# Substitutions in a nanobody against a Bacteroidales lipocalin-like protein

The target was a lipocalin-like domain-containing protein from a Bacteroidales bacterium. The site spanned several strands and neighbouring loops, mixing hydrophobic side chains with charged ones. The binder was a 118-residue nanobody, numbered sequentially along its chain. All complexes described here were modelled, and every binding outcome is a prediction drawn from them, not a measurement.

Target sequence: MNPFTKLIFLCSILAIMASSCDDEPIETDPAKAILGKWILIEMRGMGTIKIKPNGSYIEYLKDGIMRRYDALDKEMKYTIYYFADSTLNVRIAYFEEDGTELWQKYLFKFSDKNSILTTDMSPWADAMFDVFVEKRIE

Starting nanobody: QVQLVESGGGLVQAGGSLRLSCAASGSTGRMYYMGWYRQAPGKQRDFLAVILVGGETAYADSVKGRFTISRDNAKNTAYLQMNSLKVEDTAVYYCAASREPHSSIVYWGQGTQVTVSS

Predicted structure:
């Protein structure tokens, strides 16, 4: 008896009776969906730039820690983030001279089975680019 | 601490060329992006061109084919080569730069006047 043939036969019967088993669940908690490595592929604002991969990435770690690797300078920089309701919040600067912190809010949307992250800071910021498209790489 | 210093502006006849420079200085290192805007009297600032630290560029439609942005990462300097200048290119030209792609922190130069005469 071929175990592979037996498995194919059983799967055919189950597939007919349990069509909902074909669906993979998509993570809906943003704090879990964001975890991993992402590359910036597009910036939008006053113009649109598509960005070629160069080894740089952003990594969201658990416990509100994130880091950026800059492949050109070969530098890793750490900061912190959190989710509040419908926003992603990231500490974008810390000034040691007076202890000032700057925080940036983003609207966010996951798409393509959580492989694409789009962030939009335009409600709170006035910068050359305000919408960022990132692709998951891990 | 970051300072952007623009140079290269001046008076030029229509059809002529100018090259603007923007040097970034300070203890903060290289800029993630550097770009140029211009502002004519009574108008809003208009985006012209931007270059990323990796070399990617974007241009406003009004200057494509006439203006070229470049940068020298070792000198932390961006350049705007402006060819086939027209009277409507007359404006104050501003350099802008940021250390991070996702940051609302943008540094601005003082502006340099470009005047194109017919």
């Amino acid at each position: 008896m071929n175990p592979f043939t037996k498995l194919i036969f059983l799967c055919s019967i189950l597939a007919i009776m349990a069509s909902s088993c074909d669906d993979e669940p998509i993570e809906t908690d943003p704090a879990k969906a964001i975890l991993g490595k992402w590359i910036l592929i597009e910036m939008r604002g006053m113009g649109t730039i598509k960005i070629k991969p160069n080894g740089s990435y952003i990594e969201y770690l658990k416990d509100g820690i994130m880091r950026r690797y800059d492949a050109l300078d070969k530098e890793m920089k750490y900061t912190i983030y959190y989710f509040a309701d419908s926003t992603l919040n990231v500490r974008i600067a810390y000034f040691e001279e007076d202890g000032t912190e700057l925080w940036q809010k983003y609207l966010f949307k996951f798409s393509d089975k959580n492989s694409i992250l789009t962030t939009d800071m335009s409600p709170w910021a006035d910068a050359m680019f305000d919408v960022f498209v990132e692709k998951r790489i891990e | 601490q970051v300072q952007l210093v623009e140079s290269g502006g001046g008076l030029v006849q229509a059809g002529g060329s100018l090259r603007l420079s923007c040097a970034a200085s300070g203890s903060t290192g290289r800029m993630y992006y550097m770009g140029w805007y211009r502002q004519a009297p009574g108008k809003q600032r208009d985006f012209l061109a931007v270059i990323l630290v990796g070399g990617e560029t974007a241009y406003a439609d009004s200057v494509k084919g006439r203006f070229t942005i470049s940068r020298d990462n070792a000198k932390n300097t961006a350049y705007l080569q402006m060819n086939s200048l027209k009277v409507e290119d007359t404006a104050v030209y501003y350099c802008a730069a940021s250390r991070e792609p996702h940051s609302s922190i943008v540094y601005w130069g003082q502006g340099t006047q470009v005047t194109v005469s017919s």

## Round 1

Valine 50 to isoleucine altered a CDR2 residue that rested against target Met128 and Phe129. Predicted affinity fell, and the starting design remained the current lead. Isoleucine kept both contacts, but binder Tyr33 lost its packing on target Phe129, suggesting that the extra methyl group crowded a shared patch.

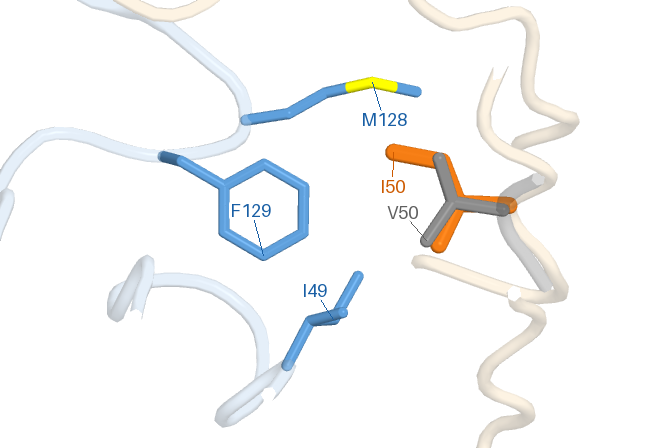
Valine 50 to isoleucine near target Ile49, Met128 and Phe129, with the old side chain gray, the new one orange and target residues blue. Each close-up shows one of several predicted models, with close polar atoms joined by dashes; the discussion ignores those that don't recur across predictions.

## Round 2

In CDR3, proline 101 to glutamine replaced a ring that lay against target Leu40. The substitution was predicted to weaken binding and was dropped. Glutamine still reached that leucine, so the contacts offered no explanation, although proline's rigidity may have helped shape the loop.

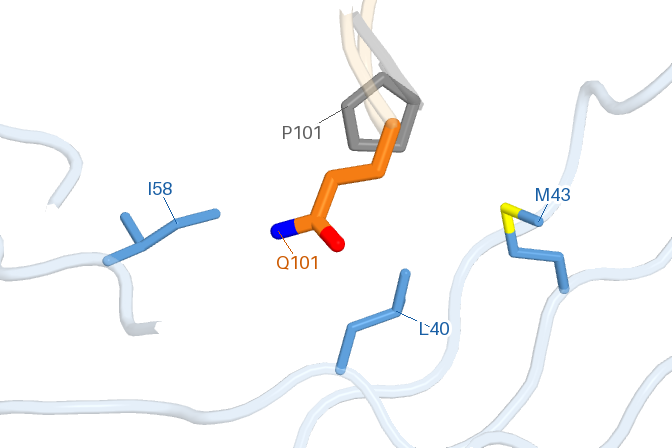
Proline 101 to glutamine beside target Leu40, Met43 and Ile58.

## Round 3

Arginine 99 to leucine and histidine 102 to leucine were made together in CDR3. The arginine had sat near the like charge of target Lys77. The histidine had hydrogen-bonded to target Arg68 and Glu134 and packed against Tyr106 and Phe132.

Predicted affinity rose, and this design became the current lead. Binder Leu99 only grazed target Arg68. Binder Leu102 nestled against target Leu40, Ile58 and Phe132, keeping a backbone hydrogen bond to Tyr106. Charge relief or hydrophobic packing could have helped, but this round could not separate them.

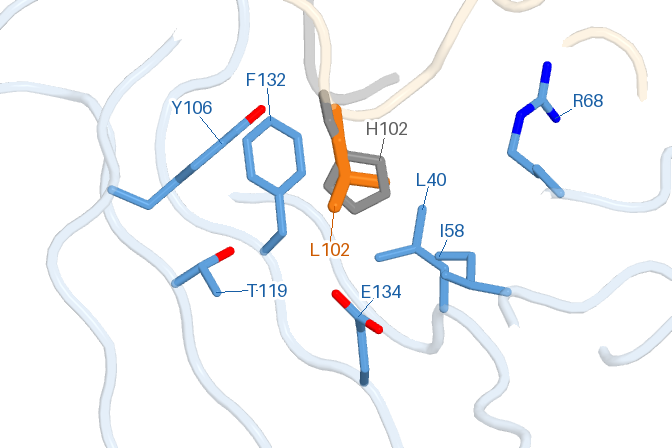
Histidine 102 to leucine among target Leu40, Ile58, Arg68, Tyr106, Phe132 and Glu134.

## Round 4

Alanine 96 to leucine enlarged a CDR3 residue at the fringe of target Met128. Predicted affinity was about the same, so alanine stayed. Leucine made fuller contact with the methionine, apparently fitting there without adding anything useful.

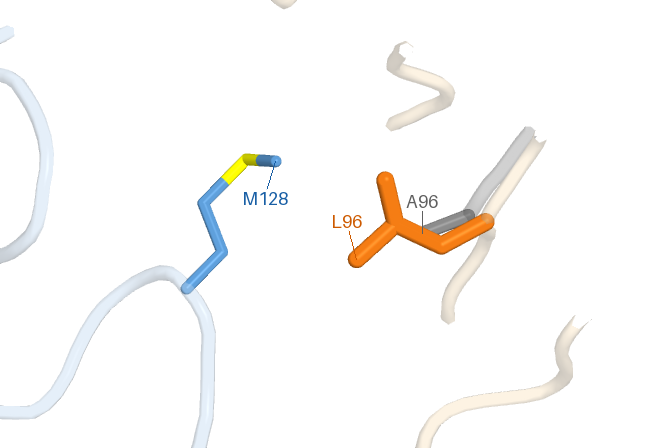
Alanine 96 to leucine next to target Met128.

## Round 5

Serine 104 to phenylalanine changed a CDR3 residue that hydrogen-bonded to target Gln104 and touched Met121. It was predicted to diminish binding and was not kept. The ring contacted target Ile92, Gln104, Met121 and Ala125, but the hydrogen bond was gone. Either that loss or the added bulk might have been responsible.

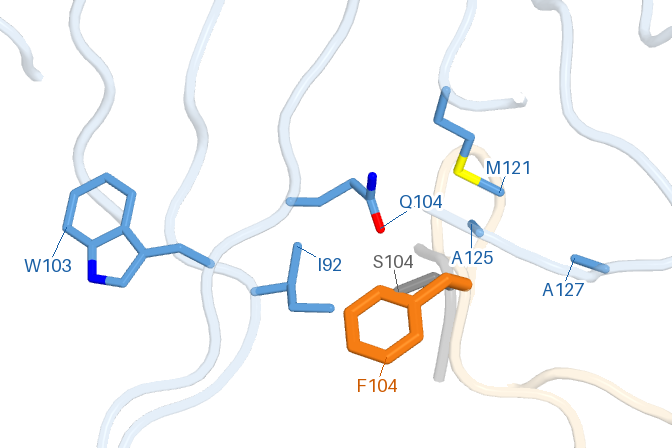
Serine 104 to phenylalanine among target Ile92, Gln104, Met121 and Ala125.

## Round 6

Tyrosine 32 to methionine in CDR1 was paired with glutamate 56 to leucine in CDR2. The tyrosine had leaned on target Met43, while the glutamate had lain along target Ile49 and Ile51 and hydrogen-bonded to the Lys52 backbone.

Predicted affinity was far lower, and the current lead stood. The complex could not be modelled with confidence, leaving no new contacts to interpret. Leucine cannot form a side-chain hydrogen bond, but either substitution could have caused the decline.

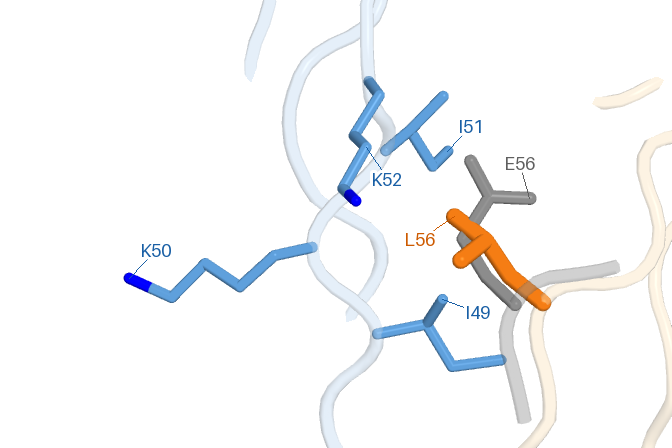
Glutamate 56 to leucine alongside target Ile49, Lys50, Ile51 and Lys52.

## Round 7

Tyrosine 32 to arginine, made alone, put a positive charge in place of the ring touching target Met43. Predicted affinity fell sharply, and tyrosine was retained. Arginine formed salt bridges with target Asp70 and Asp73 but left the methionine. Exposed salt bridges compete with water and probably could not replace the aromatic packing.

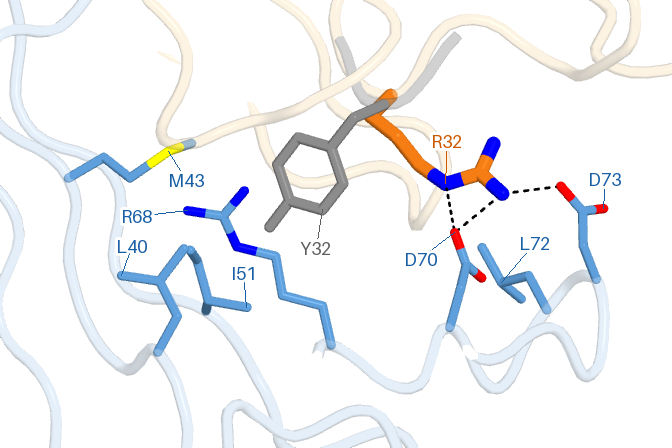
Tyrosine 32 to arginine near target Met43, Asp70 and Asp73.

## Round 8

Isoleucine 105 to phenylalanine altered the CDR3 contact with target Ile92. Predicted binding was essentially unchanged, as was the current lead. The ring settled on target Leu102 instead. Binder Tyr33 gained target Met43 while binder Val106 lost target Ala127, perhaps an even trade.

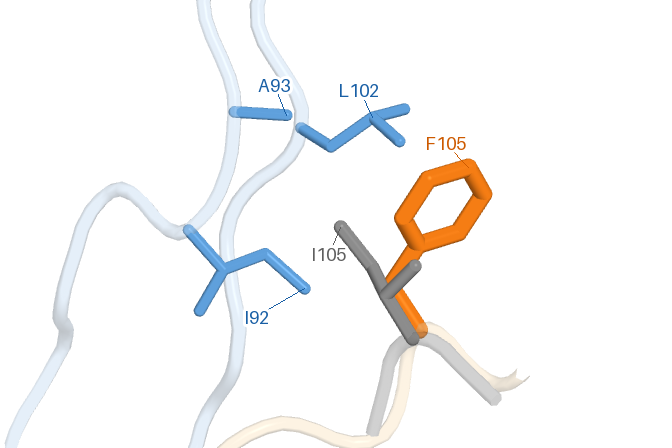
Isoleucine 105 to phenylalanine near target Ile92, Ala93 and Leu102.

## Round 9

Leucine 102 to histidine restored the binder's original residue where leucine had touched target Leu40, Ile58 and Phe132. Predicted affinity held level, and leucine stayed. Histidine gave up target Ile58, kept the backbone bond to Tyr106 and hydrogen-bonded to Glu134.

This variant differed from the start only by arginine 99 to leucine. That substitution therefore seemed to account for the gain in round 3, probably by removing repulsion from target Lys77.

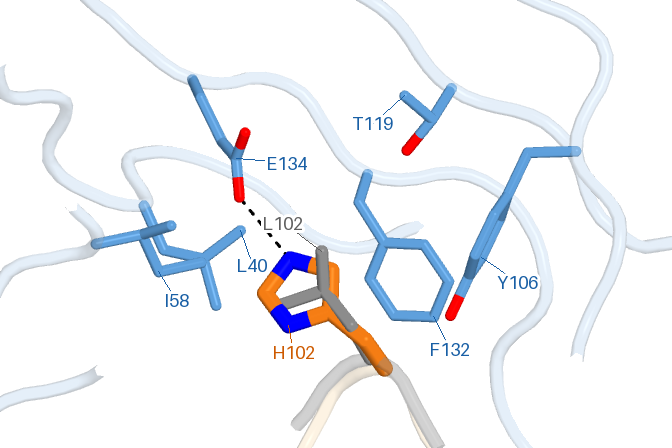
Leucine 102 to histidine among target Leu40, Ile58, Tyr106, Phe132 and Glu134.

## Round 10

Valine 53 to asparagine introduced an amide where CDR2 met target Leu72. The substitution was predicted to strengthen binding and joined the current lead. Asparagine preserved the leucine contact and added a hydrogen bond to target Asp70. A short polar side chain seemed well suited to this boundary between hydrophobic and acidic surface.

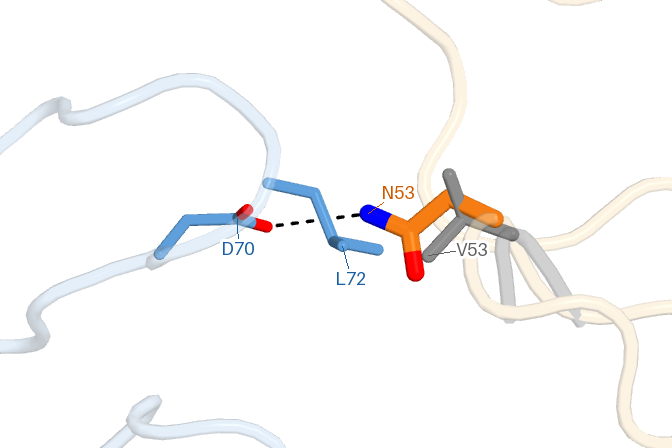
Valine 53 to asparagine beside target Asp70 and Leu72.

## Round 11

Glycine 35 to histidine in CDR1 accompanied glutamate 56 to phenylalanine in CDR2. The glycine had only brushed target Met128, and the glutamate still touched target Ile49 and Ile51 and bonded to the Lys52 backbone.

The pair was predicted to diminish binding greatly and was discarded. No reliable binding arrangement emerged. As in round 6, a hydrophobic residue had replaced binder Glu56, but crowding by the new histidine was also plausible.

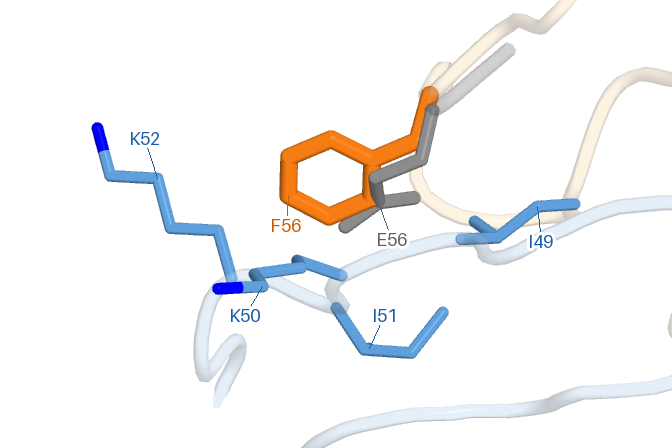
Glutamate 56 to phenylalanine alongside target Ile49, Lys50, Ile51 and Lys52.

## Round 12

Isoleucine 105 to serine shrank the binder side chain resting on target Ile92. Predicted affinity was similar, and the current lead was kept. Serine scarcely reached the isoleucine, suggesting that this contact mattered little. Elsewhere, framework Arg45 gained target Met46 and Asp126, while binder Tyr37 and Val50 lost target Met128.

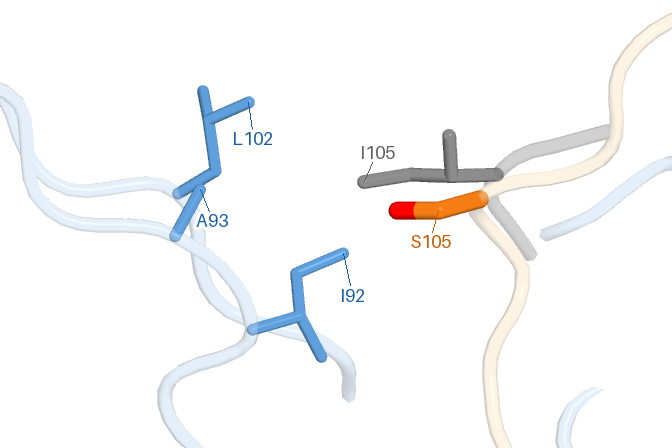
Isoleucine 105 to serine near target Ile92, Ala93 and Leu102.

## Round 13

Serine 104 to glycine removed the binder side chain that bonded to target Gln104 and touched Met121. Predicted affinity hardly moved, and serine remained. Glycine made only glancing contact with target Ile92, amid small shifts elsewhere. The hydrogen bond thus appeared dispensable, making bulk the likelier problem in round 5.

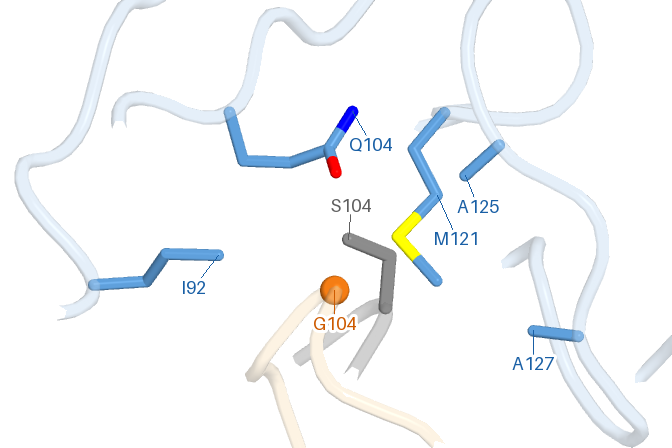
Serine 104 to glycine among target Ile92, Gln104 and Met121.

## Round 14

Glycine 54 to serine added a small side chain where CDR2 skimmed target Leu72. It was predicted to boost binding and was carried into the current lead.

Serine only lightly touched target Asn54 and Leu72. Framework Arg45 gained packing on target Met46 and a salt bridge to Asp126, but the same shifts had brought no benefit in round 12. The contacts therefore did not explain the gain, though serine may have steadied the loop.

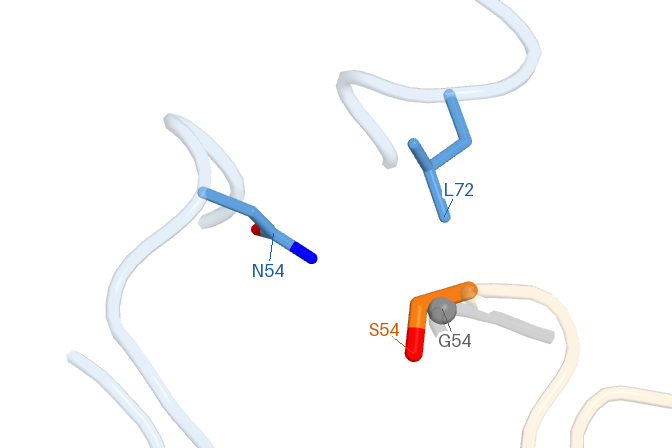
Glycine 54 to serine near target Asn54 and Leu72.

## Round 15

Threonine 57 to alanine trimmed a CDR2 residue in marginal contact with target Ile49. Predicted binding stayed about level, so threonine was kept. Alanine's contact was equally faint, consistent with a side chain that contributed little to the interface.

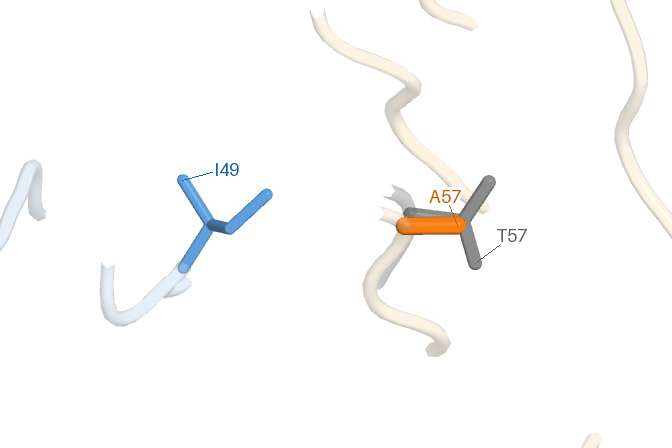
Threonine 57 to alanine near target Ile49.

## Round 16

Isoleucine 105 to methionine placed a more flexible binder side chain against target Ile92. Predicted affinity was comparable, and the substitution was not adopted. Methionine maintained the contact. Together with phenylalanine and serine, it suggested a position largely indifferent to size and polarity.

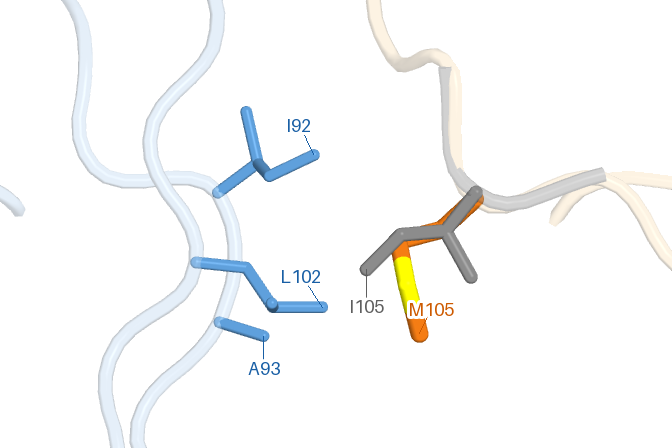
Isoleucine 105 to methionine near target Ile92, Ala93 and Leu102.

## Round 17

Glutamate 56 to aspartate shortened the CDR2 acid, which by now touched target Ile51 and Lys52 and bonded to the latter's backbone. No clear change in binding was predicted, and glutamate stayed. Aspartate lost the isoleucine contact but kept the hydrogen bond, hinting that the carboxylate mattered more than chain length.

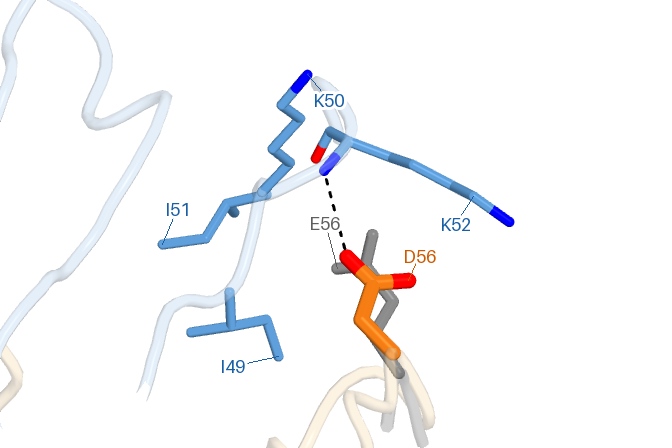
Glutamate 56 to aspartate alongside target Ile49, Ile51 and Lys52.

## Round 18

Leucine 102 to isoleucine reshaped the binder residue that touched target Leu40, Ile58 and Phe132 and bonded through its backbone to Tyr106. Predicted affinity was much the same, and the current lead was retained. Isoleucine kept only target Phe132, while binder Phe47 gained target Met128. That ring was the one side-chain packing partner shared with both leucine and histidine, and it may have sufficed.

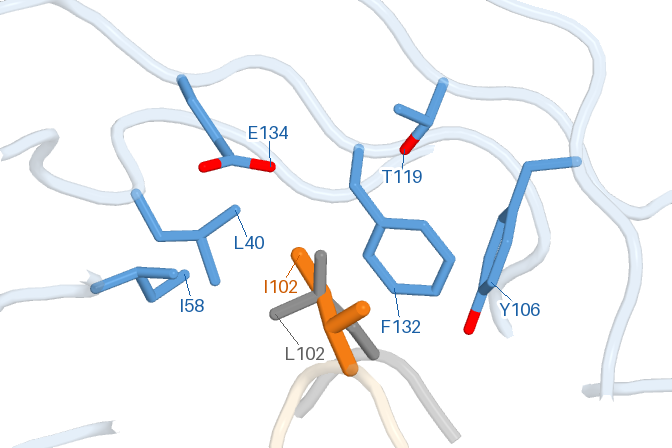
Leucine 102 to isoleucine among target Leu40, Ile58, Tyr106 and Phe132.

## The final design

The best design was the lead from round 14, carrying valine 53 to asparagine, glycine 54 to serine, arginine 99 to leucine and histidine 102 to leucine. Its interface was modelled with confidence, and its predicted affinity was far higher than the starting nanobody's.

Final nanobody: QVQLVESGGGLVQAGGSLRLSCAASGSTGRMYYMGWYRQAPGKQRDFLAVILNSGETAYADSVKGRFTISRDNAKNTAYLQMNSLKVEDTAVYYCAASLEPLSSIVYWGQGTQVTVSS

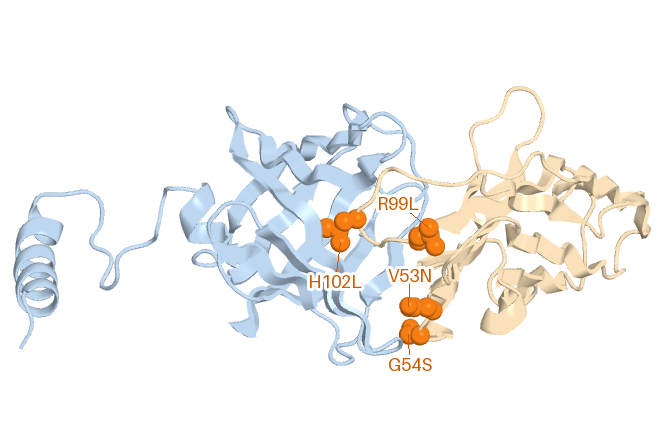
The final complex, with the target pale blue, the binder pale orange and side chains that differ from the start shown as orange spheres.

## What this target wants from a binder

The predictions favored preserving the hydrophobic contacts: binder Tyr32 on target Met43, binder Tyr33 and Val50 on target Phe129, and binder Pro101 on target Leu40. Binder Leu52 covered target Ile49 and Ile51, and framework Tyr37, Phe47 and Trp108 surrounded target Met46, though these binder residues were never varied.

Around that core, the predictions favored a neutral residue at binder position 99, near the positive target Arg68 and Lys77, which formed salt bridges with binder Glu100 in the final model. They also favored asparagine at binder position 53 to bond with target Asp70, and serine over glycine at 54. Either acid served at binder position 56, while 102 accepted leucine, isoleucine or histidine against target Phe132, and 105 was permissive.

The predictions argued against arginine at binder positions 32 and 99, isoleucine at 50, glutamine at 101 and a bulky ring at 104. Hydrophobic residues at 56 were suspect, though tried only in pairs. Added contacts alone did not reliably raise predicted affinity, especially when they displaced existing packing.